# Side-chain swaps in a minibinder against an archaeal exosome protein

The starting design is a 73-residue helical minibinder set against an exosome protein from Candidatus Helarchaeota archaeon, possibly a single domain of it.

Target: MKDIKKLEIEAYIQATEDSEKVFTAIRNIIPPEIRDDENKFITNNVRGVYHNPITIVRVKYLQKARQIVEYIAKLLSESDKKYLFQTMKRRIDKGNLYLRFGKQELYQNKLMIKEIQDMVKLRIGFSSRYSTQEKMTETLRKIGLIKA

Starting design: MSEREELVEVAIYEIEEVTGEKDIEDKFLKAKSEKAEEKLEKMGRKLLEAVNKGENTNEELRKLYREVKKELQ

The two are predicted to dock like this:
Amino acid sequence: MKDIKKLEIEAYIQATEDSEKVFTAIRNIIPPEIRDDENKFITNNVRGVYHNPITIVRVKYLQKARQIVEYIAKLLSESDKKYLFQTMKRRIDKGNLYLRFGKQELYQNKLMIKEIQDMVKLRIGFSSRYSTQEKMTETLRKIGLIKA
Amino acid sequence: MSEREELVEVAIYEIEEVTGEKDIEDKFLKAKSEKAEEKLEKMGRKLLEAVNKGENTNEELRKLYREVKKELQ
Repeated sequence: MKDIKKLEIEAYIQATEDSEKVFTAIRNIIPPEIRDDENKFITNNVRGVYHNPITIVRVKYLQKARQIVEYIAKLLSESDKKYLFQTMKRRIDKGNLYLRFGKQELYQNKLMIKEIQDMVKLRIGFSSRYSTQEKMTETLRKIGLIKA
Repeated sequence: MSEREELVEVAIYEIEEVTGEKDIEDKFLKAKSEKAEEKLEKMGRKLLEAVNKGENTNEELRKLYREVKKELQ
């Protein structure tokens, strides 16, 4: 029985941005051995608050989600692991853990937690039995994504 | 875990998300129904395909859950 049931990645592409750079940023979160699934990127064109064009890119994994989290744990700095542990409560909603990474840094193959604008958003869905904060913390500590 | 078991889990988790019900996995394990397992496996495979196409499956998930629920008594 799985502890992490799914994983979803979302980013916004502004009209002035090179979409291939944003796709690269997203790919850099994904382990190379499963990265070649290029038809997984789902795009929607919308308009923002000021009627500006925005493309929303989404990628969803209903399998192999734990492998992606393990990969992220290898990339994340020790200071960000400690910061994530300290801020776990405010990132949890209804069995989901939400992380945000710098989009520009990801394009440059650097994984850094960012809290505001120009980010790639990650949703990690936990199965019902593993969806309490205590169980999520235990699972993520075993994976190495957080440090006390 | 077999491919079949993994597909069944995928279906169960997505049904729980759409319906808000949290005990479906426990009911499935208790029921030991081959009919339910076959329907859930088929749904899991469809879900993997639909995700790759960006297709909304919520109504299909609700419909299949109503059918499976009879087997989970």

Binder helix 1 lies along the target's Lys2, Lys5, Lys6 and Leu62. Helix 2 reaches target Met1 and Arg129, while helix 3 meets target Lys40, Lys60, Leu62 and Gln63.

All structures and binding effects here are computed with a model, not measured. Each mutant is made from and compared with the reference, the best design so far, and a swap is kept only where stated.

## 1. Binder position 6

The first mutant has tyrosine in place of Glu6, a helix 1 residue that forms a salt bridge with target Lys2 and touches target Gln63. Predicted affinity falls sharply. No reliable pose emerges, but losing the charge pair is a plausible cause.

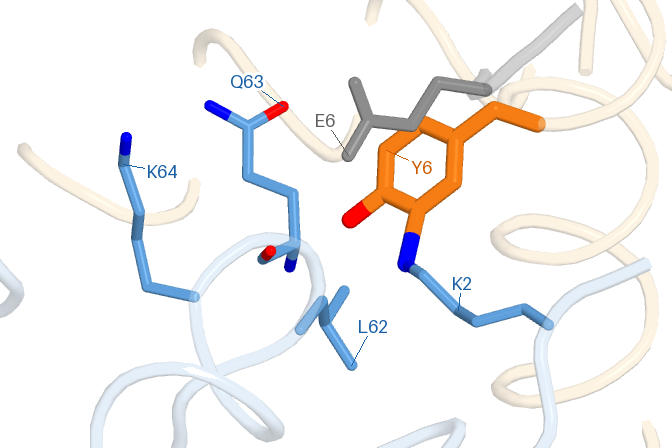
Tyrosine (orange) in place of Glu6 (gray), with target Lys2, Leu62 and Gln63 in blue. Here and below, any dashes link polar atoms that lie close in one sampled model; the text follows the consensus of the predictions, so the two can differ.

## 2. Binder position 52

On helix 3, tyrosine goes in place of Asn52, which rests against target Lys40. The mutant ranks about level with the reference. Tyrosine hydrogen-bonds to target Asp37, touches target Asn39 and makes a backbone hydrogen bond with target Lys40, so added contacts need not bring a gain.

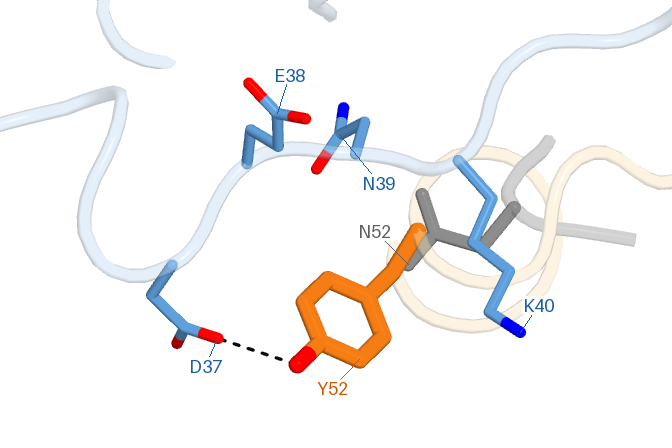
Tyrosine in place of Asn52, beside target Asp37, Asn39 and Lys40.

## 3. Binder position 10

This swap puts alanine in place of Val10, which sits against target Leu62. Predicted affinity is lower. The pose is uncertain, though alanine may be too small to cover the leucine.

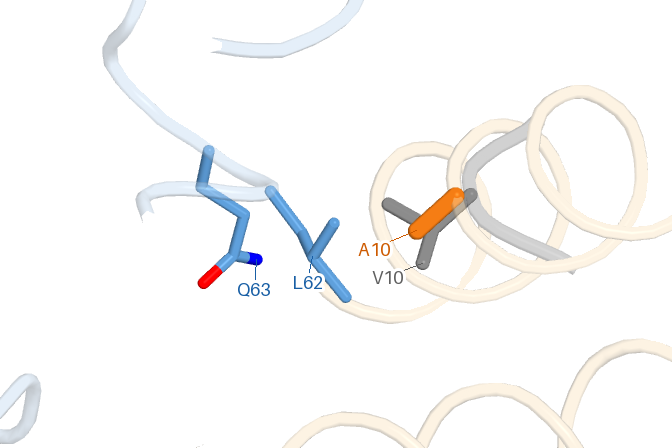
Alanine in place of Val10, near target Leu62 and Gln63.

## 4. Binder position 1

Aspartate goes in place of the binder's Met1, which only grazes target Lys2. Predicted affinity is essentially unchanged. Aspartate finds no lasting partner, and binder Tyr13 loses touch with target Ser127. This end of the chain seems to contribute little.

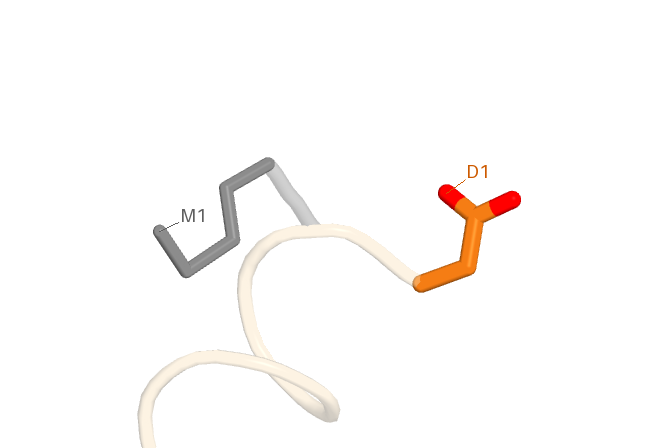
Aspartate in place of binder Met1, with the old binder laid onto the new pose.

## 5. Binder position 17

Next comes lysine in place of Glu17, the helix 1 residue salt-bridged to target Lys6. This mutant scores far below the reference. It cannot be placed with confidence, probably because one positive charge now faces another.

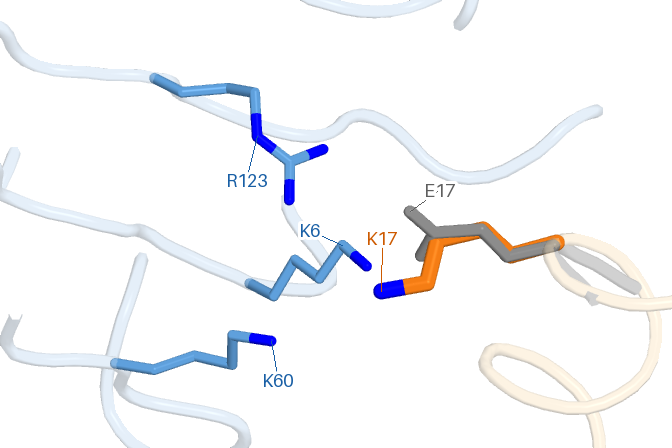
Lysine in place of Glu17, laid onto the earlier pose near target Lys6, Lys60 and Arg123.

## 6. Binder position 9

Helix 1 receives leucine in place of Glu9, which brushes target Met1 and Lys2. Predicted affinity rises, and the mutant becomes the reference. Leucine lies against target Lys2, whose long hydrocarbon stem may suit a nonpolar neighbor.

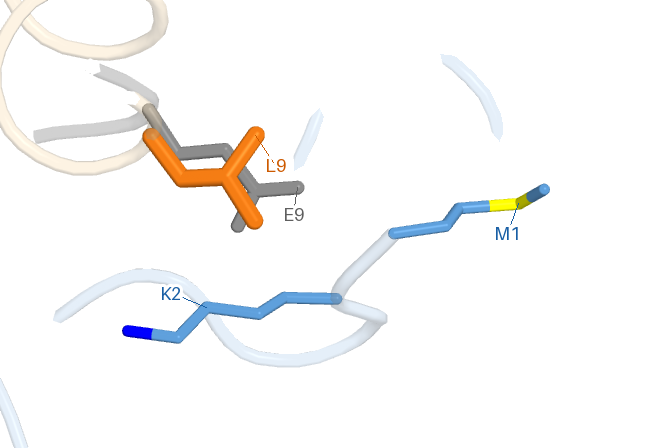
Leucine in place of Glu9, beside target Met1 and Lys2.

## 7. Binder position 13

Here histidine stands in place of Tyr13, which hydrogen-bonds to the backbone of target Lys2 and lies against target Lys2, Lys5 and Ser127. The mutant ranks lower. Histidine keeps only the lysine contacts, without the hydrogen bond, which suggests it lacks the reach.

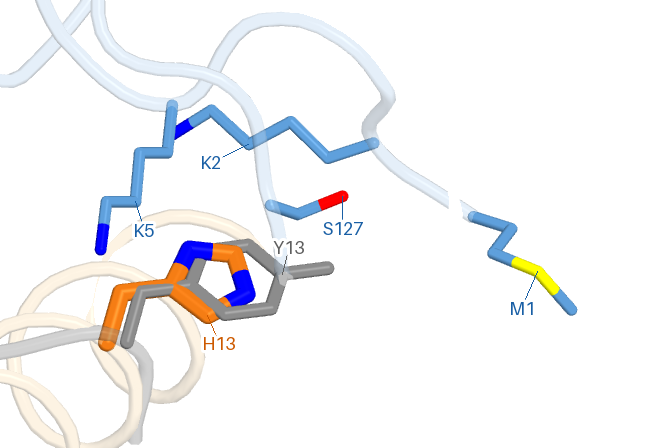
Histidine in place of Tyr13, among target Lys2, Lys5 and Ser127.

## 8. Binder position 13

Asparagine is tried in place of the same Tyr13, which spans target Lys2, Lys5 and Ser127. The result is expected to be a weaker binder. Asparagine touches target Lys5 and makes a backbone hydrogen bond with it, which apparently cannot replace the ring's broader coverage.

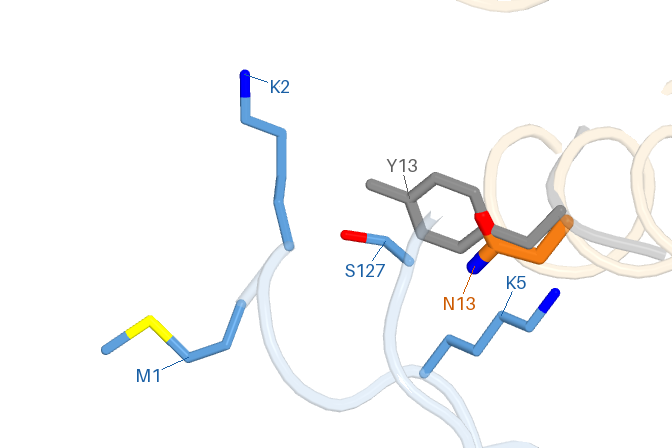
Asparagine in place of Tyr13, among target Lys2, Lys5 and Ser127.

## 9. Binder position 17

This mutant carries aspartate in place of Glu17, the partner of target Lys6. It scores above the reference and replaces it. Aspartate forms salt bridges with both target Lys5 and Lys6, so the shorter side chain seems to position the same charge better.

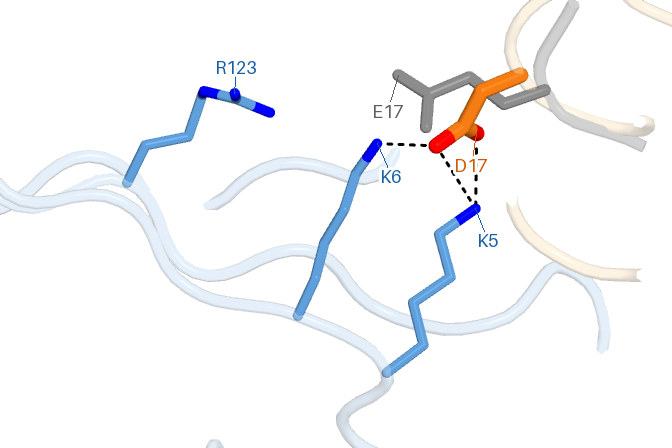
Aspartate in place of Glu17, near target Lys5, Lys6 and Arg123.

## 10. Binder position 54

A loop receives tryptophan in place of Gly54, which just reaches target Ile42. Predicted affinity is much lower. The ring meets target Ile42, Asn44 and Arg58, but binder Glu14 leaves target Leu62. The bulk may shift the binder, or the loop may need glycine's flexibility.

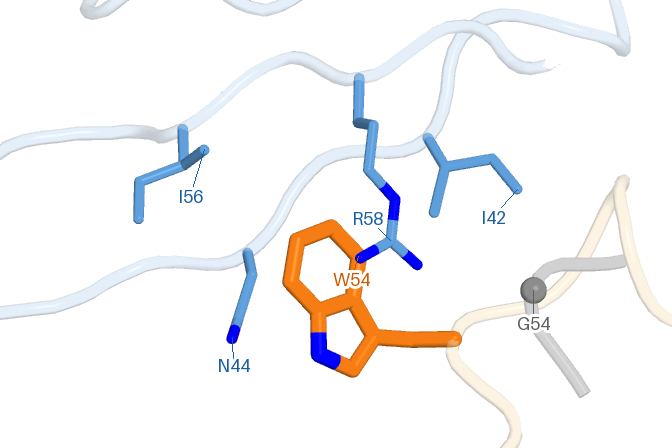
Tryptophan in place of Gly54, beside target Ile42, Asn44 and Arg58.

## 11. Binder position 9

Glutamate returns in place of Leu9, which now only skims target Met1 and Lys2. The mutant ranks far lower. Glutamate does lie against target Lys2, so contacts do not explain the drop, although it agrees with the earlier preference for leucine.

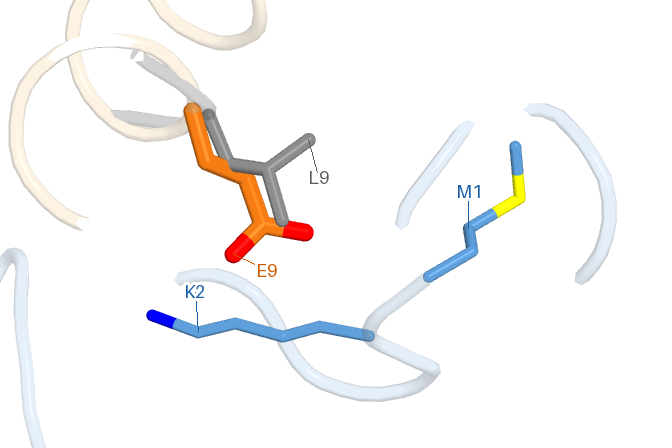
Glutamate in place of Leu9, beside target Met1 and Lys2.

## 12. Binder position 29

On helix 2, glutamate goes in place of Leu29, which has no consistent target partner. Predicted affinity is higher, and the swap joins Leu9 and Asp17 in the reference. A new salt bridge to target Arg129 is the likely reason. Binder Glu6 also settles against target Lys2 and Gln63, while target Met1 trades binder Glu25 for Leu9.

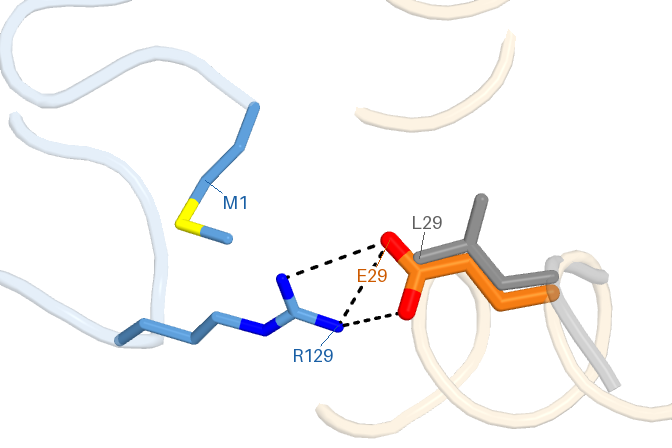
Glutamate in place of Leu29, near target Met1 and Arg129.

## 13. Binder position 17

The next swap puts leucine in place of Asp17, which pairs with target Lys5 and Lys6. Predicted affinity falls steeply. No dependable pose is found, and as with lysine here, the missing negative charge is the probable cause.

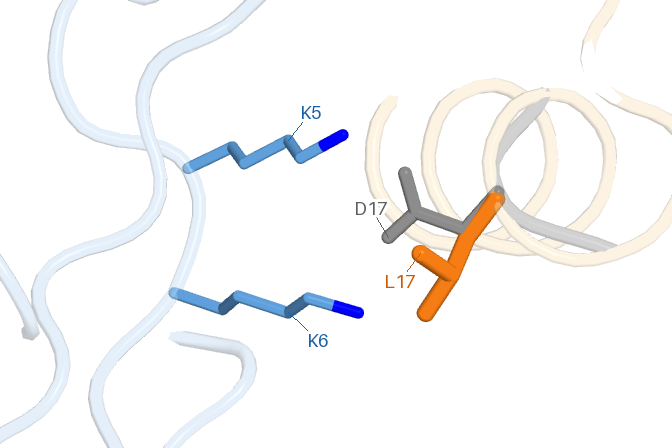
Leucine in place of Asp17, laid onto the earlier pose by target Lys5 and Lys6.

## 14. Binder position 25

Helix 2 takes proline in place of Glu25, which now lies along target Arg129 and forms a salt bridge with it. The mutant scores far below the reference. Proline touches target Met1 instead, and binder Glu6 and Leu9 lose packing. New contacts, including binder Glu16 with target Lys5 and Ser128, do not compensate. Besides removing the charge, proline may distort the helix.

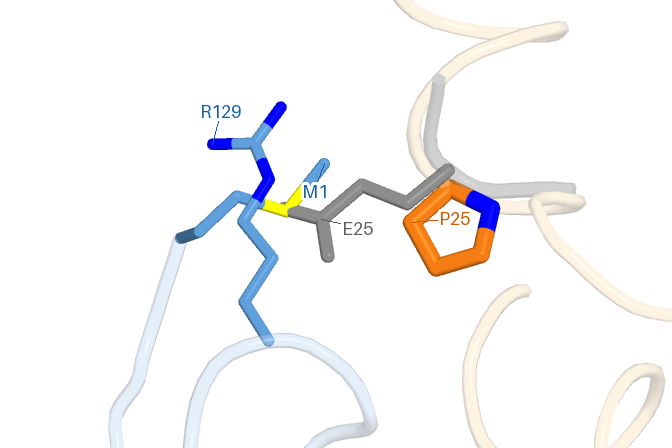
Proline in place of Glu25, near target Met1 and Arg129.

## 15. Binder position 25

Aspartate is tried in place of Glu25, the same partner of target Arg129. Predicted affinity is lower. Aspartate touches target Met1 instead, and binder Glu6 and Leu9 again lose packing. The shorter acid probably cannot reach the arginine.

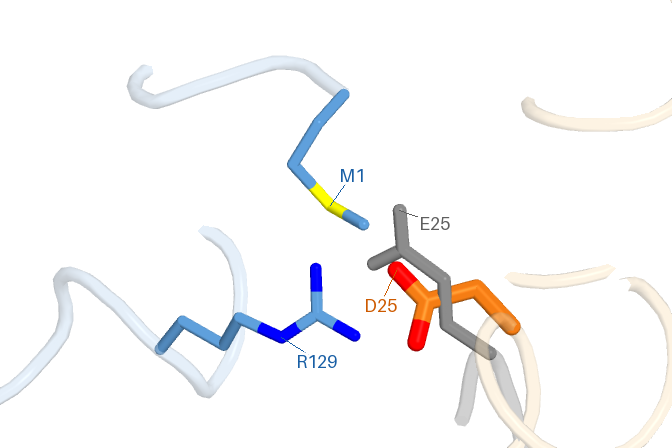
Aspartate in place of Glu25, near target Met1 and Arg129.

## 16. Binder position 48

Helix 3 gets phenylalanine in place of Leu48, which nestles against target Leu62 and Gln63. This is expected to be a much weaker binder. The ring keeps those neighbors, but binder Leu9 leaves target Met1 and binder Glu25 loses its bridge to target Arg129. Extra bulk may tilt the whole binder.

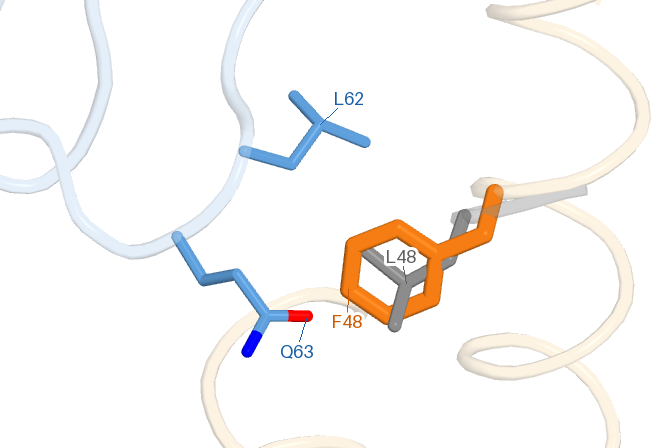
Phenylalanine in place of Leu48, beside target Leu62 and Gln63.

## 17. Binder position 10

This mutant has leucine in place of Val10, a neighbor of target Leu62. It ranks lower. Leucine keeps that contact while binder Leu48 loses it, which suggests crowding. Since alanine also ranks lower, valine's size seems to fit.

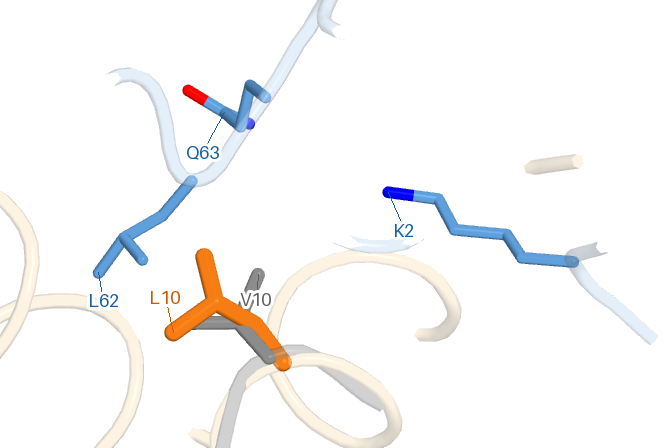
Leucine in place of Val10, near target Lys2, Leu62 and Gln63.

## 18. Binder position 13

Serine goes in place of Tyr13, whose ring covers target Lys2, Lys5 and Ser127. Predicted affinity falls a long way. Serine touches target Lys5 and hydrogen-bonds to target Lys6, but binder Glu6, Leu9 and Glu25 all lose packing. The tyrosine may help seat the surrounding interface.

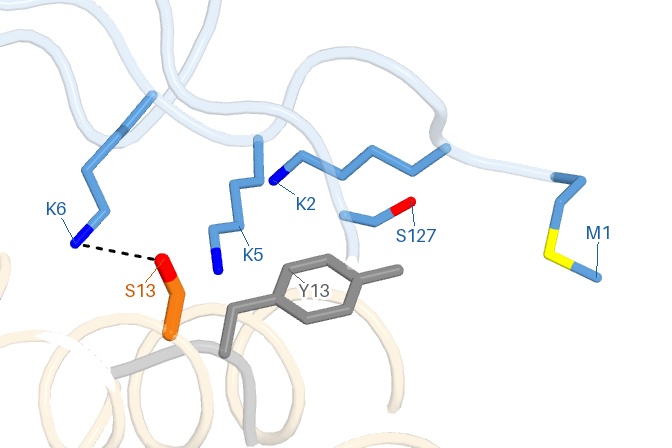
Serine in place of Tyr13, among target Lys2, Lys5, Lys6 and Ser127.

## 19. Binder position 22

Leucine stands in place of Lys22, a loop residue with a backbone hydrogen bond to target Ser128. The mutant scores below the reference. Leucine keeps the bond and leans on the serine, but binder Glu25 parts from target Arg129, which may outweigh the added contact.

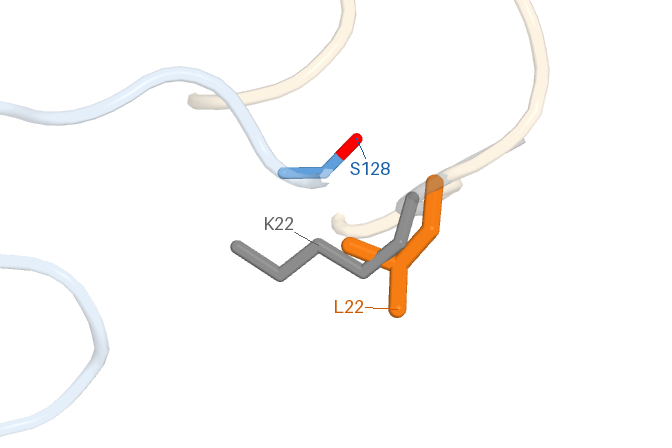
Leucine in place of Lys22, beside target Ser128.

## What this target wants

The best design has leucine in place of Glu9, aspartate in place of Glu17 and glutamate in place of Leu29. It ranks far higher than the start, and its interface is predicted with confidence.

Final design: MSEREELVLVAIYEIEDVTGEKDIEDKFEKAKSEKAEEKLEKMGRKLLEAVNKGENTNEELRKLYREVKKELQ

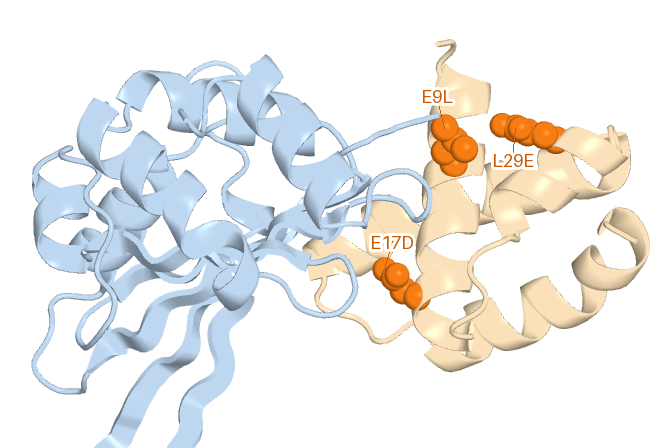
The final complex, with the target pale blue, the binder pale orange and the changed side chains as orange spheres.

The predictions favor acids facing the target's positive charges: binder Glu6 at target Lys2, Asp17 at target Lys5 and Lys6, and Glu25 and Glu29 at target Arg129. Length matters, with aspartate preferred at position 17 and glutamate at 25. Binder Glu14 and Asp26 also form salt bridges, though no mutant tests them.

They also favor closely fitted packing: binder Val10 and Leu48 over target Leu62, Leu9 by the target's N-terminus, and Tyr13 reaching the backbone of target Lys2. They disfavor removing the acids at binder positions 6, 17 and 25, shrinking Tyr13, resizing Val10, adding bulk at 48 or 54, and putting leucine at 22. A new local contact is best judged by what happens across the rest of the interface.